Designing a nanobody against IS66 family transposase OrfD

How can a binder grip a surface where oily, polar and charged groups sit side by side? Covering a nonpolar patch is generally favorable, but a polar group stripped of water needs a new partner. That is the problem on the helices and loops of this site in IS66 family transposase OrfD from Oleiphilus messinensis.

Target sequence: MADKKAYQEWKTKAEQVRQISSDKKLARWQKAHLAGKALMGIDLNGLQSKHRRKFLNTISQINRILANYQLDSFDDYQKISEDELSEIIRLLKALTPP

Starting nanobody: QVQLVESGGGSVQAGGSLRLSCAASGNSLSYYNTGWFRQAPGKEREGVAALFPGGSVTYYADSVKGRFTVSLDNAKNTVYLQMNSLKPEDTALYYCAARRPSLYTRRLLTGEYTYWGQGTQVTVSA

All structures and binding changes here come from a computational model of the interface, not from measurement. Numbering runs sequentially along each chain, rather than by an antibody scheme. CDR1, CDR2 and CDR3 are the binder's recognition loops, and each trial modifies the best design so far, called the working design.

Q: Trial 1 makes G54A in CDR2 and T110S in CDR3. The starting nanobody has no reliable placement from which to read contacts. Is predicted binding improved?

A: Yes, and the variant becomes the working design. Ala54 rests against target Ser60, while Ser110 makes no lasting contact. The added methyl group may help seat CDR2, but neither substitution is tested alone.

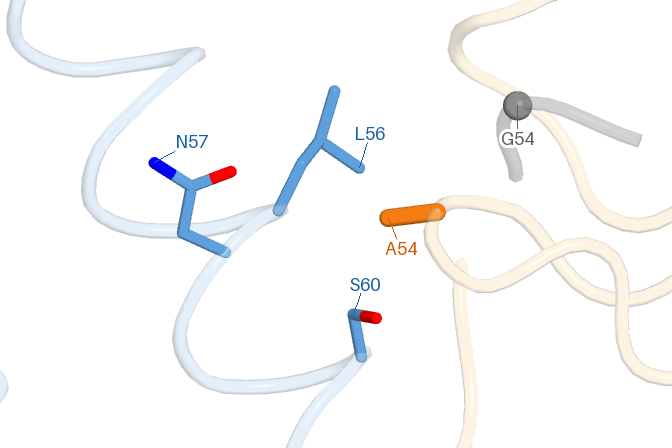
G54A near target Leu56, Asn57 and Ser60, with the old binder overlaid on the new pose (old side chain gray, new orange, target blue). Dashes in these pictures mark polar contacts in a single prediction; a bond that most other predictions lack is treated as absent in the text.

Q: Trial 2 makes R106M in CDR3, where the arginine lies against target Gln70. Is the binder likely to be stickier?

A: No, likely far less sticky, with no dependable pose. Methionine is long but uncharged, suggesting that arginine's charge or hydrogen bonding matters beside this target loop.

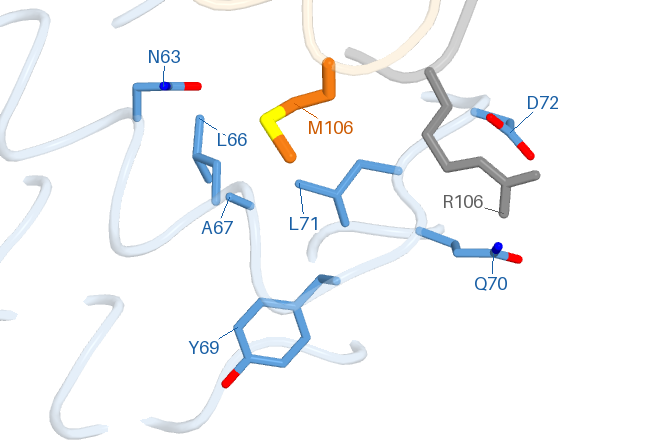
R106M with target Gln70, Leu71 and Asp72.

Q: Trial 3 combines N27V in CDR1, F52M in CDR2, and L103F and Y104R in CDR3. Asn27 touches target Asn45, and Phe52 grazes target Asn63. Leu103 nestles among target Gly36, Met40, Ile62 and Leu66. Tyr104 covers target Asn63, Leu66 and Ala67, with a backbone hydrogen bond to Asn63. What is the expected outcome?

A: Binding is likely impaired, and the placement becomes uncertain. Phenylalanine may crowd the nonpolar patch, or arginine may bring charge too near it, but the effects cannot be separated.

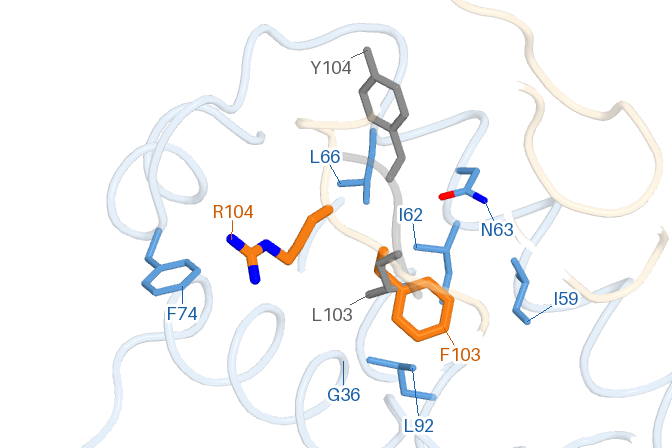
L103F and Y104R with target Gly36, Ile62, Asn63 and Leu66.

Q: Trial 4 makes R106V, replacing the CDR3 arginine beside target Gln70. Is this predicted to strengthen or weaken binding?

A: It is predicted to weaken it greatly, leaving no trustworthy pose. Both a flexible and a branched nonpolar replacement fare badly, which again points to arginine's charged tip.

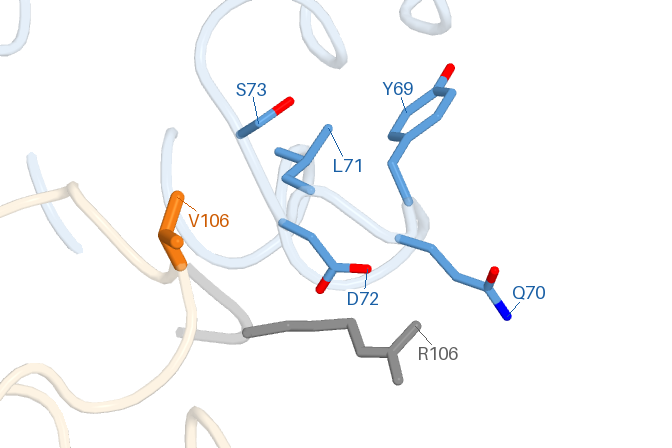
R106V overlaid on the earlier pose, near target Gln70, Leu71 and Asp72.

Q: Trial 5 pairs G55W in CDR2 with P101S in CDR3. Gly55 makes a backbone hydrogen bond to target Ser60, and Pro101 leans on target Leu44. Does modelled binding improve?

A: No, it regresses sharply, and the binder cannot be placed reliably. Tryptophan may not fit where glycine approaches the helix, and losing proline may loosen CDR3.

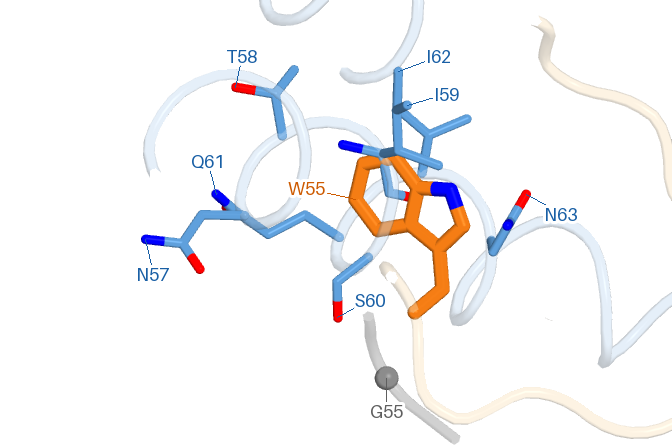
G55W overlaid on the earlier pose, near target Ile59, Ser60 and Asn63.

Q: Trial 6 makes S30D in CDR1 and Y104T in CDR3. Ser30 brushes target Leu56, while Tyr104 lies across target Asn63, Leu66 and Ala67. Is a stickier binder likely?

A: No, likely less sticky, and no clear pose emerges. Threonine probably covers less of the helix than the aromatic ring, though the new aspartate may contribute.

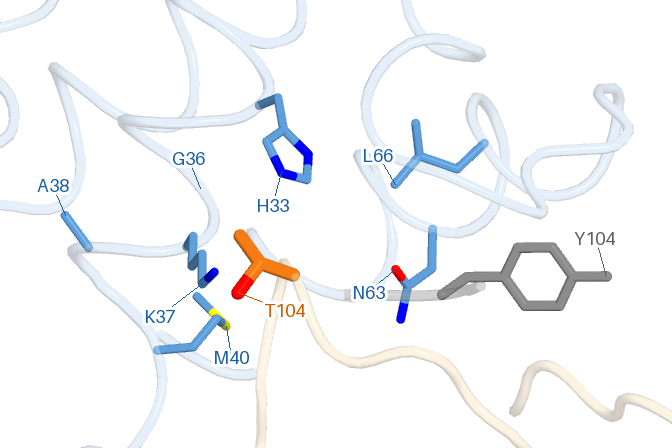
Y104T overlaid on the earlier pose, near target Met40, Asn63 and Leu66.

Q: Trial 7 makes N27R and S28N in CDR1. Both original residues touch target Asn45, the serine only faintly. How is binding expected to compare with the working design?

A: It is likely much improved, and both substitutions carry forward. Arg27 keeps the contact and adds a salt bridge to target Asp43, while Asn28 remains marginal. In CDR2, Ser56 takes over contact with target Ser60 from binder Ala54 and Gly55. The new charge pair is a plausible cause, although N27R is not isolated.

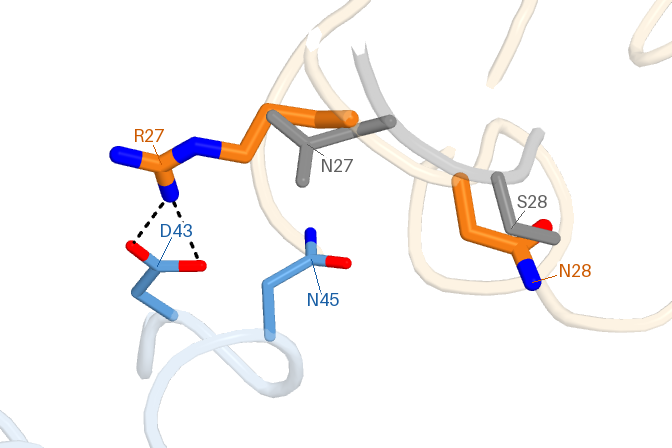
N27R and S28N with target Asp43 and Asn45.

Q: Trial 8 spans all three loops with Y32L, S56E, R100L and T105L. Tyr32 hydrogen-bonds to target Asn45, and Ser56 touches target Ser60. Arg100 forms a salt bridge to target Glu9, touches Asp43 and bonds to the Gly41 backbone. Thr105 bonds to the backbone of target Leu71. Is predicted binding stronger or weaker?

A: Weaker, in the model. Leu32 loses steady contact, and Glu56 only skims target Ser60 and Arg64. Leu100 lies against target Gly41 and Asp43, and Leu105 against target Leu71, Ser73 and Phe74. Leucine side chains cannot hydrogen-bond, and their packing apparently fails to repay the lost polar links.

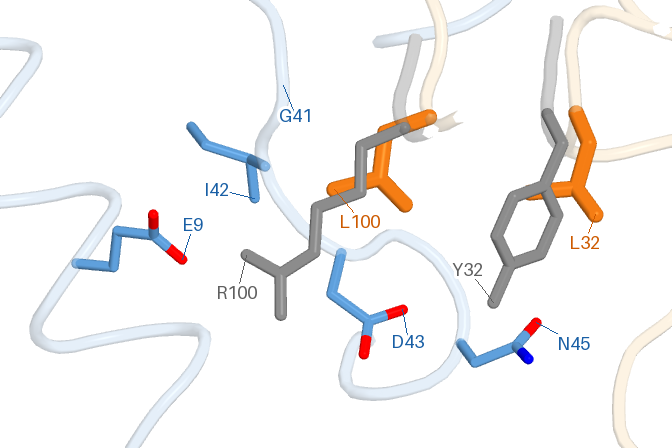
R100L and Y32L with target Glu9, Gly41, Asp43 and Asn45.

Q: Trial 9 makes Y32W and L103I. Tyr32 bonds to target Asn45, and Leu103 occupies the target's nonpolar patch around Met40. Is this a predicted improvement?

A: No, a large predicted regression, without a credible pose. Tryptophan lacks tyrosine's hydroxyl, and isoleucine branches closer to the backbone than leucine, so either could spoil a close fit.

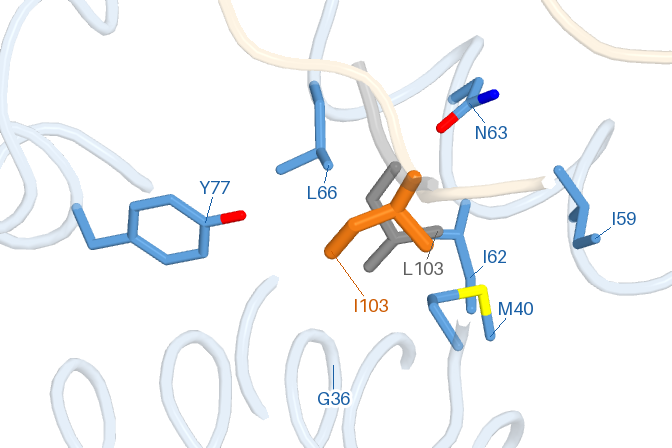
L103I with target Gly36, Met40, Ile62 and Leu66.

Q: Trial 10 combines Y32H, P53V, V57E and R106W. Tyr32 bonds to target Asn45. In CDR2, Pro53 meets target Ile59, and Val57 meets target Asn63 and Ala67. Arg106 now touches target Gln70, bonds backbone to backbone with Leu71 and forms a salt bridge to Asp72. Is the variant likely stickier?

A: No, likely far less sticky, with its position unresolved. Losing the salt bridge fits the earlier Arg106 results, but the other substitutions could also hurt.

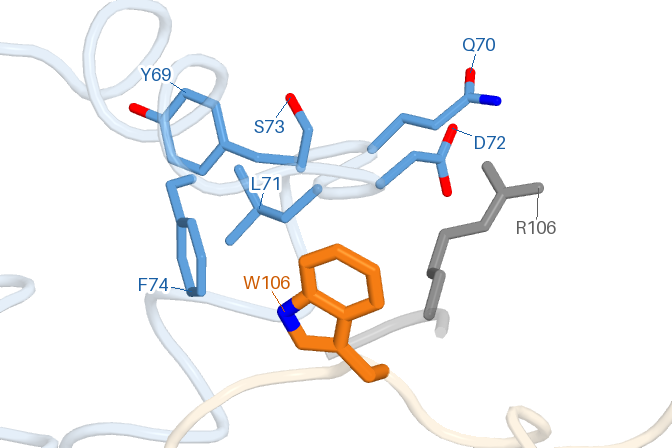
R106W with target Gln70, Leu71 and Asp72.

Q: Trial 11 makes N28D and P101N. Asn28 grazes target Asn45, while Pro101 touches target Leu44 and shares a backbone hydrogen bond with Gly41. What binding outcome is expected?

A: Likely comparable, so the working design stays. Asp28 remains peripheral. Asn101 preserves proline's contacts, bonds to the backbone of target Ile42 and reaches Ile59. In CDR2, Ala54 gains contacts as Ser56 leaves target Ser60. The contacts do not explain why nothing is gained overall.

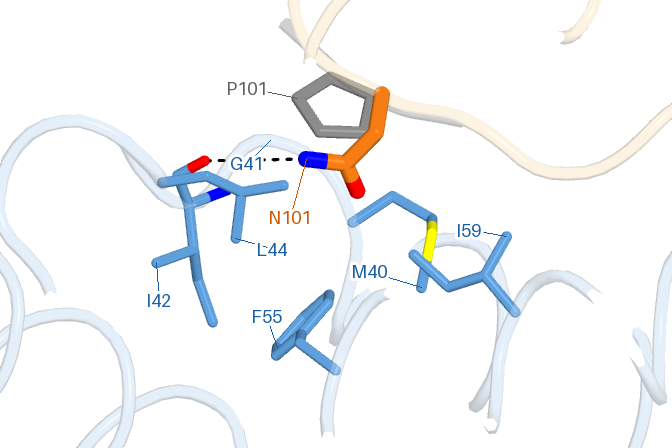
P101N with target Gly41, Ile42, Leu44 and Ile59.

Q: Trial 12 makes Y31R in CDR1 and S56G in CDR2. Tyr31 sits against target Leu44, Asn45, Arg52 and Leu56, hydrogen-bonding to Arg52. Binder Ser56 touches target Ser60. Is binding predicted to strengthen or weaken?

A: It is predicted to weaken greatly, and no reliable pose remains. Arg31 would bring positive charge near target Arg52 and the leucines, a likely mismatch. Glycine may also make CDR2 too flexible.

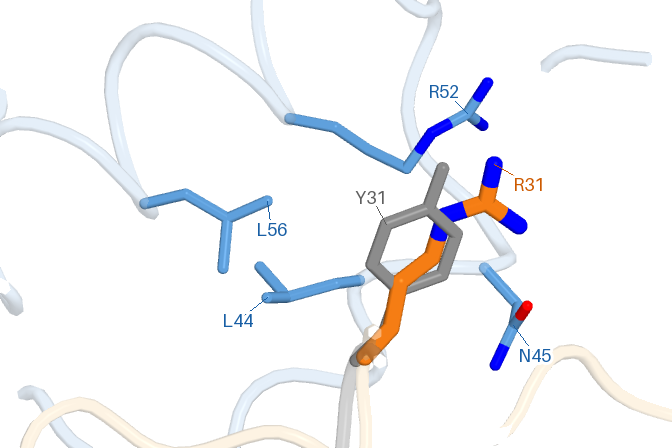
Y31R overlaid on the earlier pose, near target Leu44, Asn45, Arg52 and Leu56.

Q: Trial 13 makes Y31I and T34S in CDR1, with L108I and G111S in CDR3. Of the original residues, only Tyr31 steadily touches the target, around Leu44 and Arg52. Does computed binding improve?

A: Yes, and all four substitutions are kept. Ile31 holds target Leu44, Asn45 and Leu56 but gives up Arg52, and binder Pro101 leaves target Leu44. Isoleucine's particular shape may suit these leucines, or the other substitutions may help indirectly through loop shape.

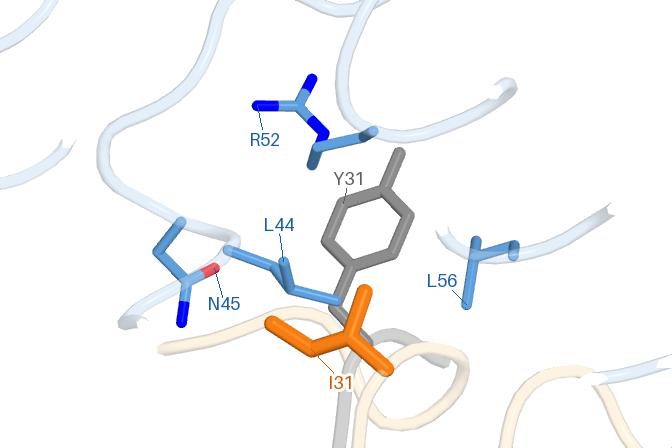
Y31I with target Leu44, Asn45, Arg52 and Leu56.

Q: Trial 14 makes S56D in CDR2, where the serine touches target Ser60 and now hydrogen-bonds to Asn63. Is this likely to make the binder stickier?

A: Yes, likely stickier, and S56D joins the working design. Asp56 hydrogen-bonds to target Ser60 and forms a salt bridge to Arg64, although binder Val57 loses target Ala67. This substitution stands alone, so it earns the credit. Reach probably matters as well as charge, since the longer glutamate in trial 8, amid other changes, makes neither bond.

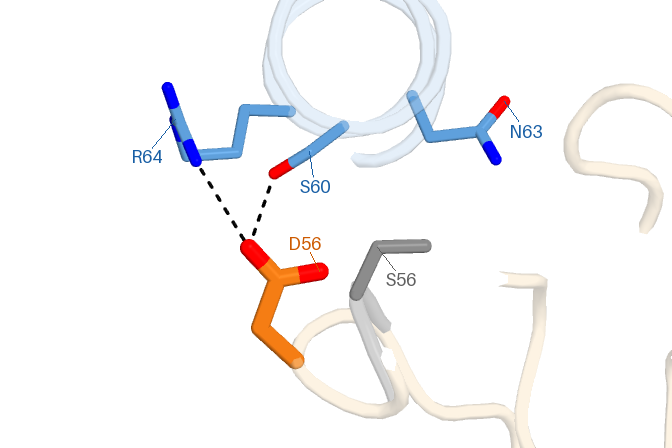
S56D with target Ser60, Asn63 and Arg64.

Q: Trial 15 makes I31L and F52L. Ile31 contacts target Leu44, Asn45 and Leu56, and binder Phe52 brushes target Asn63. What is expected relative to the working design?

A: Binding is likely much impaired. Leu31 trades target Leu56 for Arg52, and binder Leu52 settles against target Asn63. CDR3 regains contacts, including the salt bridge to target Glu9, but Pro53 leaves target Ile59 and binder Asp56 loses its polar bonds. Small shape changes seem to unseat CDR2.

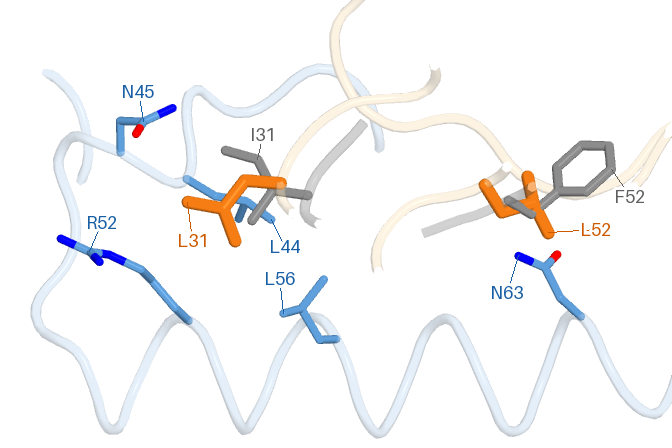
I31L and F52L with target Leu44, Arg52, Leu56 and Asn63.

Q: Trial 16 makes D56T and L103T. Asp56 bonds to target Ser60 and Arg64, and Leu103 fits against target Gly36, Met40, Ile62 and Leu66. Does the model predict stronger or weaker binding?

A: It predicts far weaker binding, with no convincing pose. Threonine lacks aspartate's charge and is smaller and more polar than leucine, so both sites may suffer.

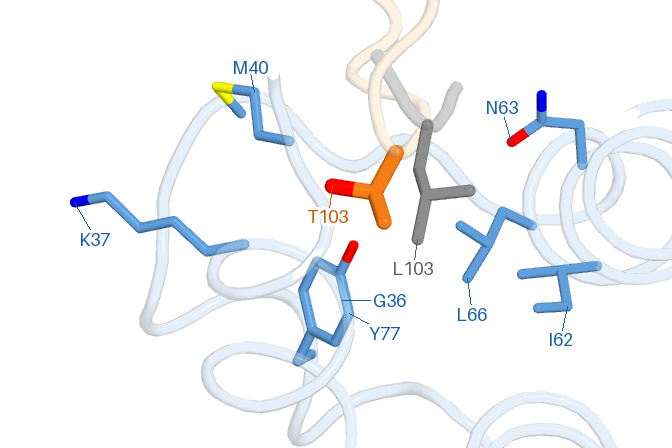
L103T with target Gly36, Met40, Ile62 and Leu66.

The best design overall comes from trial 14 and carries N27R, S28N, Y31I, T34S, G54A, S56D, L108I, T110S and G111S. Its interface is confidently modelled, and its predicted binding is far better than at the start.

Final sequence: QVQLVESGGGSVQAGGSLRLSCAASGRNLSIYNSGWFRQAPGKEREGVAALFPAGDVTYYADSVKGRFTVSLDNAKNTVYLQMNSLKPEDTALYYCAARRPSLYTRRILSSEYTYWGQGTQVTVSA

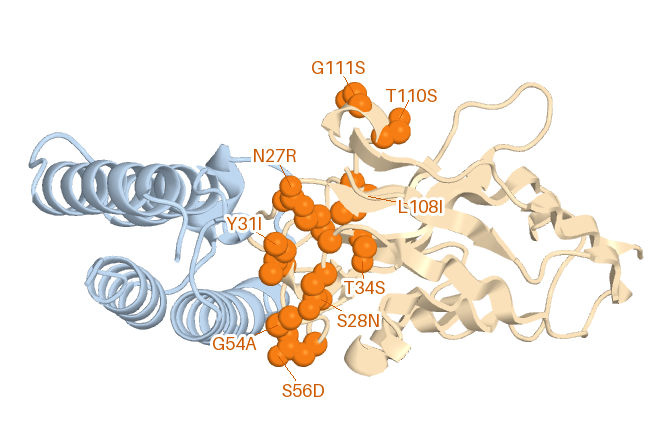
The final complex, with the target pale blue, the binder pale orange and side chains that differ from the start as orange spheres.

The predictions favor a CDR3 that combines nonpolar packing with polar links. Leu103 fits the target patch around Met40, and Tyr104 covers the helix at target Asn63, Leu66 and Ala67. Binder Arg100 and Thr105 hydrogen-bond to the target backbone, while Arg106 pairs with target Asp72. In CDR2, they favor a short acidic side chain at 56, facing target Ser60 and Arg64, with compact Pro53 and Val57 nearby. In CDR1, they favor Ile31 against the target leucines and Arg27 and Tyr32 at target Asn45, though Arg27's salt bridge is absent from the final model.

The evidence is cleanest for binder Asp56 and Arg106, whose positions are tested singly. The predictions argue against nonpolar replacements at 106 and, more tentatively, against reshaping 103 or 104, adding bulk at 55, placing positive charge at 31 or trading hydrogen bonds for oily contact. Even exchanging leucine and isoleucine deserves caution at this site.